Antibody Fv design against a dinitrogenase iron-molybdenum cofactor biosynthesis protein

Target, the dinitrogenase iron-molybdenum cofactor biosynthesis protein from Thermodesulfobacteriota: MATGPDAADPGIAHFPTPRRYTMRIAIASTDGKSVNEHFGRTLQFWIYDLGPDGVRFVAARPVTPLSTGDPHHPFDEGRFAGIAEAIEDCRRVYCARIGDRPAAELAARGIEVVVQPGPLPAAP

Starting Fv, numbered sequentially along each chain: VH: EVQLVESGGGLVQPGGSLRLSCAASGFTVNSNGMTWVRQAPGKGLEWVSYILNNVNATYYADSVKGRFTISRDNSKNTLYLQMNSLRAEDTAVYYCARIQIIGFFIPFDVWGQGTLVTVSS VL: DIQMTQSPSSLSASVGDRVTITCQASQDINLFLNWYQQKPGKAPKLLIYDASRLQTGVPSRFSGSGSGTDFTFTISSLQPEDIATYYCQQTFKLPYTFGQGTKVEIK

All structures and outcomes here are computed rather than measured, so every statement about binding is a prediction.

Trial 1 makes two changes to the starting template, VH L52Q and VL N30D. VH Leu52, in CDR-H2, rests against target Val113. VL Asn30, in CDR-L1, touches target Gly51 and hydrogen-bonds to Thr22 and the Leu50 backbone. The predicted effect is strongly negative, and no reliable pose emerges. Glutamine may suit the nonpolar contact poorly, and aspartate lacks asparagine's side-chain hydrogen-bond donor, but neither change is isolated.

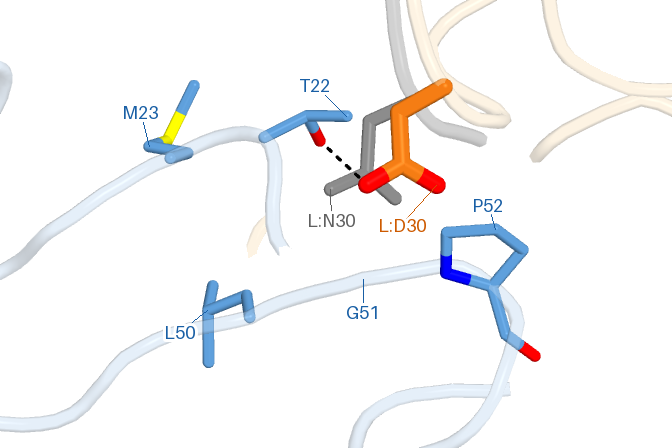
VL N30D, with the old side chain gray, the new one orange, and target Thr22, Leu50 and Gly51 blue. Each close-up shows one of several predicted models, with close polar atoms joined by dashes; only those that persist from model to model count as bonds in the text.

Trial 2 tests VH G103I in CDR-H3, where glycine only grazes target Tyr94 and Pro121. This is predicted to diminish binding. Isoleucine reaches target Leu120 and Pro121 and takes over the backbone hydrogen bond to Tyr94 from VH Phe104, while VL loses contact with target Pro52. The added bulk may disturb how the Fv sits.

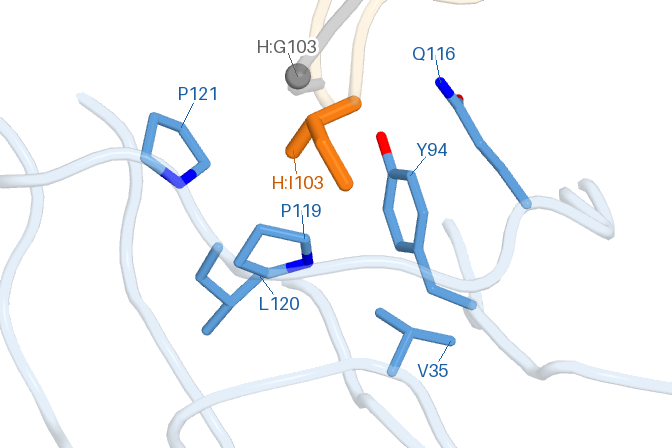
VH G103I near target Tyr94, Leu120 and Pro121.

Trial 3 pairs VH V55Y with VL F92Y. VH Val55, in CDR-H2, contacts target Ile98. VL Phe92, in CDR-L3, lies against target Thr22, Met23 and Arg91, with a backbone hydrogen bond to Arg92. Predicted binding falls sharply, and the Fv cannot be placed with confidence. Either site may lack room for a larger, more polar side chain.

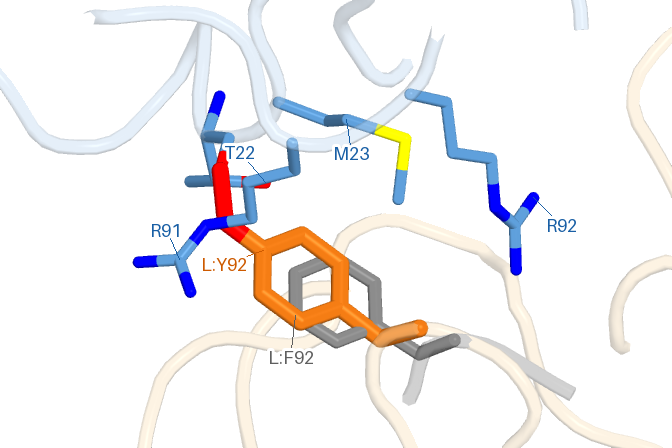
VL F92Y beside target Thr22, Met23, Arg91 and Arg92.

Trial 4 introduces VH I106F in CDR-H3, where isoleucine lightly brushes target Arg92 and Val114. The change is predicted to boost binding and enters the template. Phenylalanine packs against both residues, probably because its broad ring spans a gap that isoleucine leaves open. Nearby, the backbone hydrogen bond to target Tyr94 passes from VH Phe104 to VH Gly103.

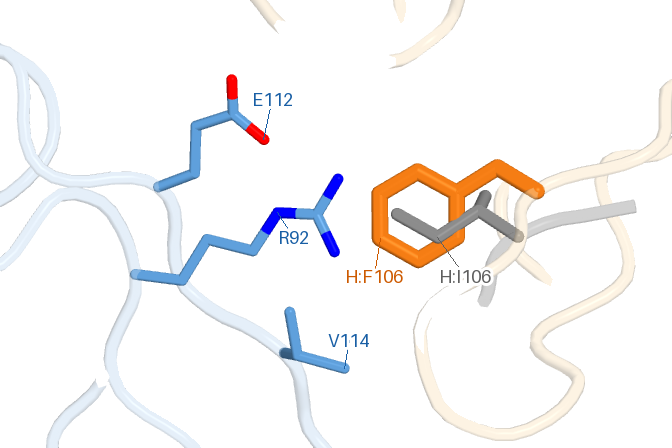
VH I106F with target Arg92, Glu112 and Val114.

Trial 5 is VH I101T, also in CDR-H3. The isoleucine contacts target Val114 and Gln116 and makes a backbone hydrogen bond to the latter. A large loss of binding is predicted, with no dependable pose to inspect. Threonine keeps the branched shape but is smaller and polar, which suggests that hydrophobic bulk matters here.

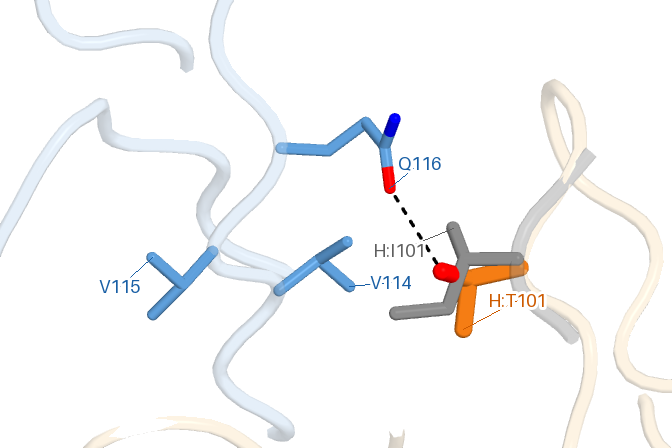
VH I101T alongside target Val114, Val115 and Gln116.

Trial 6 makes VH F105L, replacing a CDR-H3 ring that sits against target Pro124. The predicted effect is negative. Leucine hardly reaches the proline. Aromatic rings often stack well on proline, though that lost contact may not be the whole explanation.

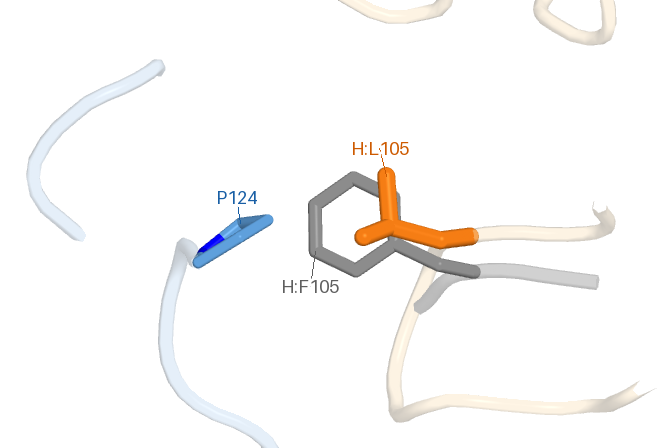
VH F105L next to target Pro124.

Trial 7 combines VH N56H and VH G103V. Asn56, in CDR-H2, touches target Asp100 and hydrogen-bonds to it through both backbone and side chain, while VH Gly103 bonds through its backbone to target Tyr94. The pair is predicted to diminish binding greatly, and the pose is uncertain. As in trial 2, a branched residue may fit poorly in place of glycine, but the histidine could also be responsible.

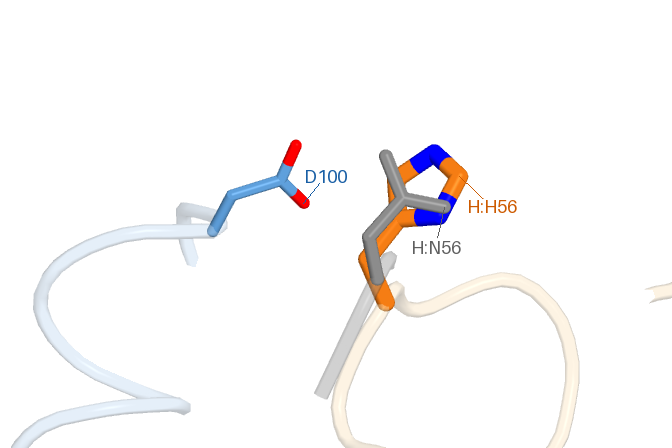
VH N56H with target Asp100.

Trial 8 applies VH F106I and VL F32P. VH Phe106 covers target Arg92 and Val114, and VL Phe32, in CDR-L1, meets target Met23. Binding is predicted to diminish. The pose shifts, the isoleucine makes only glancing contact, and the proline has no stable partner. Undoing trial 4 probably contributes, and proline may also distort CDR-L1.

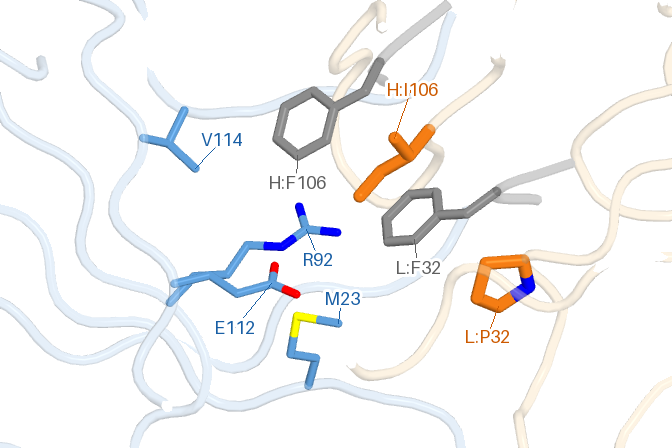
VH F106I and VL F32P among target Met23, Arg92, Glu112 and Val114.

Trial 9 brings VH L52A together with VL R53K. VH Leu52 still rests on target Val113, whereas VL Arg53, in CDR-L2, has no lasting target contact. The predicted effect is positive, and both changes join the template. Alanine only skims Val113 and lysine stays unengaged, but VH Tyr50 gains a hydrogen bond to target Glu112, VH Asn54 meets target Val115, and VH Val55 meets target Ala103. Some contacts go, including the VH Asn56 side-chain bond to target Asp100. A smaller residue may let CDR-H2 settle closer, although the credit cannot be assigned to alanine alone.

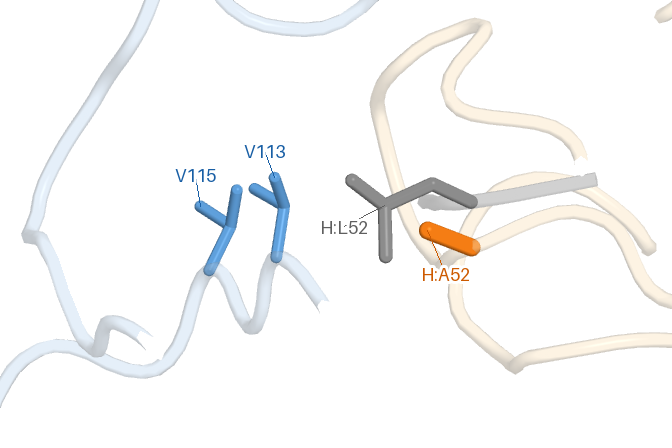
VH L52A near target Val113 and Val115.

Trial 10 tests VH S31D and VH V55N. Ser31, in CDR-H1, has no regular partner, while VH Val55 sits among target Ile98, Ala103 and Val115. The predicted effect is strongly negative. Asparagine keeps only the Ile98 contact, the pose moves, and CDR-H2 loses hydrogen bonds to target Glu112 and Asp100. A polar amide in a hydrophobic patch is the likelier cause, though the added charge is not ruled out.

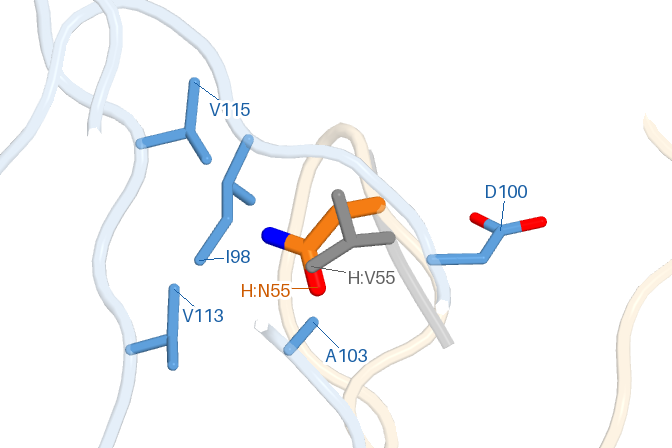
VH V55N with target Ile98, Ala103 and Val115.

Trial 11 makes VH F105S and VL L31T, the latter in CDR-L1. Both old residues touch target Pro124. Predicted binding is about unchanged, and the template stays. Neither replacement holds the proline, but VL gains packing against target Leu50, Arg91 and Glu112, which may compensate. The contacts do not clearly explain why losing the ring costs more in trial 6, on an earlier template.

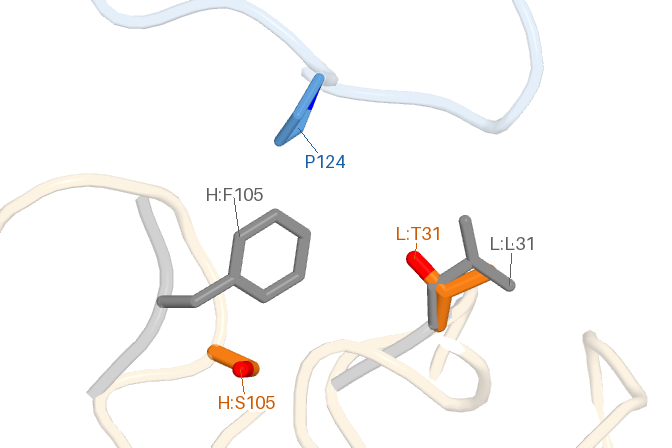
VH F105S and VL L31T around target Pro124.

Trial 12 is VL L31G alone, removing a side chain that leans on target Pro124. The predicted effect is neutral, so the template keeps leucine. That contact disappears, while VH Asn53 packs against target Val115 and VL Phe92 against target Arg91. The leucine appears dispensable.

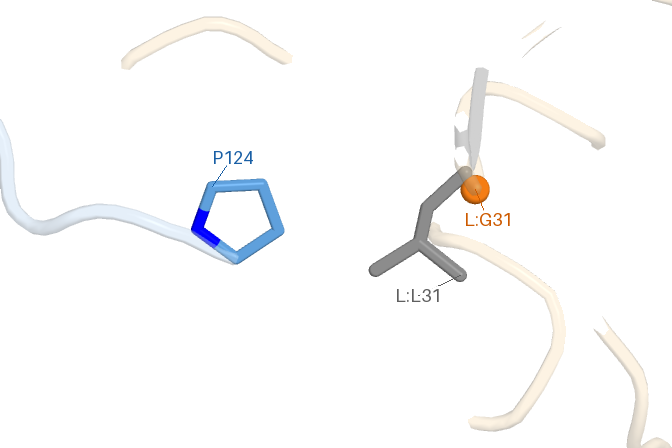
VL L31G beside target Pro124.

Trial 13 joins VH F105D to VL L94I. The phenylalanine contacts target Pro124, and the leucine, in CDR-L3, contacts target Glu112. Modelled binding holds level, and neither change is kept. Isoleucine preserves the Glu112 contact, as fits a conservative swap, while aspartate finds no consistent partner. Pro124 again seems nonessential with this template.

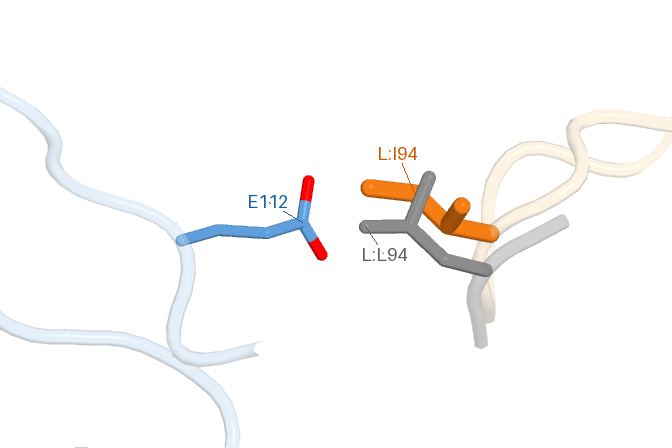
VL L94I next to target Glu112.

Trial 14 introduces VH Y59W and VL K93W. VH Tyr59, in CDR-H2, lies against target Ala107, Ile111 and Glu112 and hydrogen-bonds to the backbones of Ile111 and Val113. VL Lys93, in CDR-L3, touches target Arg91. These changes are predicted to diminish binding severely. VH Trp59 retains Ala107 and Glu112 but loses Ile111 and the hydrogen bonds, while VL Trp93 stays on Arg91. Either bulky indole may be hard to accommodate.

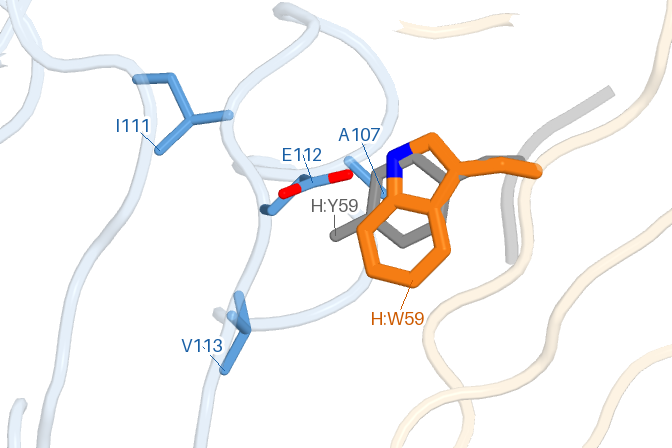
VH Y59W with target Ala107, Ile111, Glu112 and Val113.

Trial 15 pairs VH Y59I, at the same hydrogen-bonding tyrosine, with VL F32Y, at the ring touching target Met23. The predicted effect is large and negative. No trustworthy pose results. Isoleucine offers neither ring nor hydroxyl, and the new VL hydroxyl may crowd its surroundings, so either could be at fault.

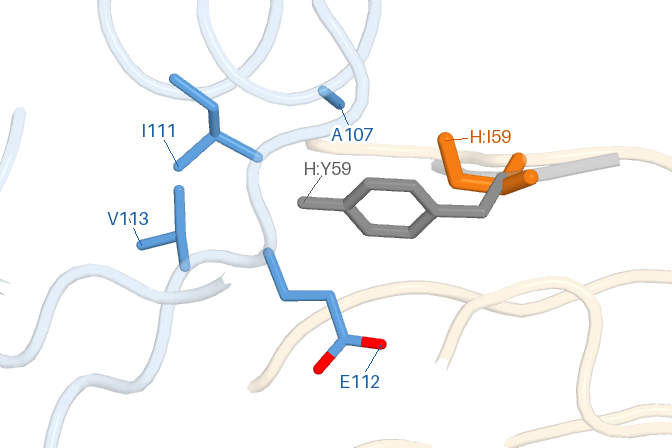
VH Y59I near target Ala107, Ile111, Glu112 and Val113.

Trial 16 combines VH Y59H, again replacing that tyrosine, with VL D28W in CDR-L1, where aspartate touches target Tyr21. Little difference in binding is predicted, and the template stands. Histidine keeps target Ala107 and Glu112, while tryptophan spreads across target Tyr21, Gly51 and Pro52. VH His59 loses the same hydrogen bonds as Trp59, so their loss alone may not explain trial 14. A compact ring may be tolerated, or the added VL packing may offset a cost.

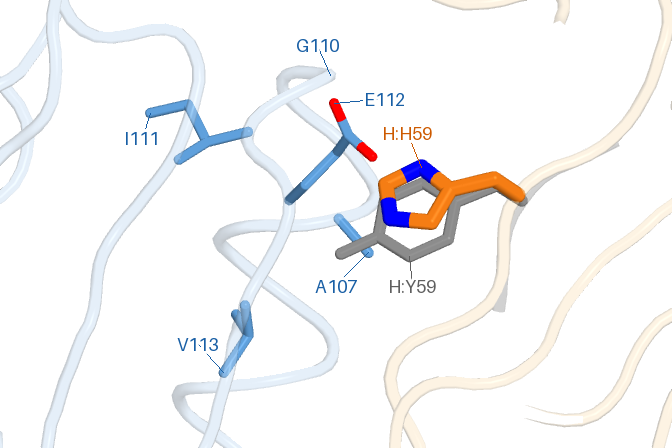
VH Y59H beside target Ala107, Ile111, Glu112 and Val113.

The best design overall is the template from trial 9, which carries VH L52A, VH I106F and VL R53K and is predicted to bind far better than the start.

Final Fv: VH: EVQLVESGGGLVQPGGSLRLSCAASGFTVNSNGMTWVRQAPGKGLEWVSYIANNVNATYYADSVKGRFTISRDNSKNTLYLQMNSLRAEDTAVYYCARIQIIGFFFPFDVWGQGTLVTVSS VL: DIQMTQSPSSLSASVGDRVTITCQASQDINLFLNWYQQKPGKAPKLLIYDASKLQTGVPSRFSGSGSGTDFTFTISSLQPEDIATYYCQQTFKLPYTFGQGTKVEIK

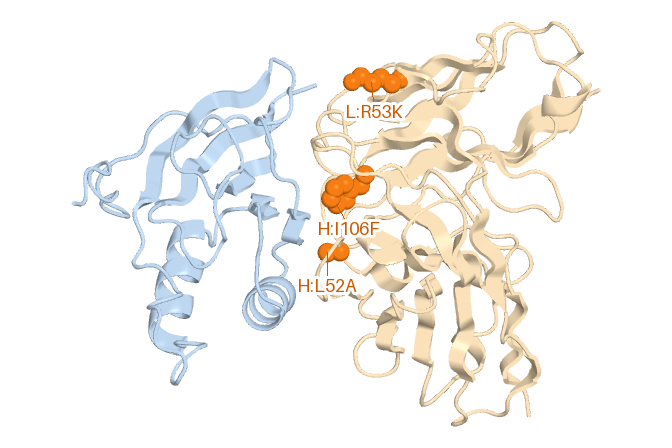
The whole final complex, with the target pale blue, the Fv pale orange, and side chains that differ from the start as orange spheres.

The predictions favor a binder that combines nonpolar packing with hydrogen bonds along the target strands bearing Arg92, Tyr94 and Glu112 to Val115. In CDR-H3, that means hydrophobic VH Ile101 against target Val114, glycine at VH 103, and aromatic VH Phe106 against target Arg92. VH Phe104, never varied, lies among target Ile25, Leu50, Val55, Tyr94 and Pro121. In CDR-H2, the favored arrangement has small VH Ala52, compact nonpolar VH Val55, VH Asn56 at target Asp100, and tyrosine or perhaps histidine at VH 59. VH Tyr50 and VL Tyr96 hydrogen-bond to target Glu112, while VL Phe32 and Phe92 cover target Met23.

Single changes argue against threonine at VH 101, isoleucine at VH 103 and leucine at VH 105, although VH 105 and VL 31 tolerate other replacements in the final template. Paired changes caution, less specifically, against glutamine at VH 52, polar or bulky residues at VH 55, tryptophan or isoleucine at VH 59, and replacing the VL phenylalanines at target Met23.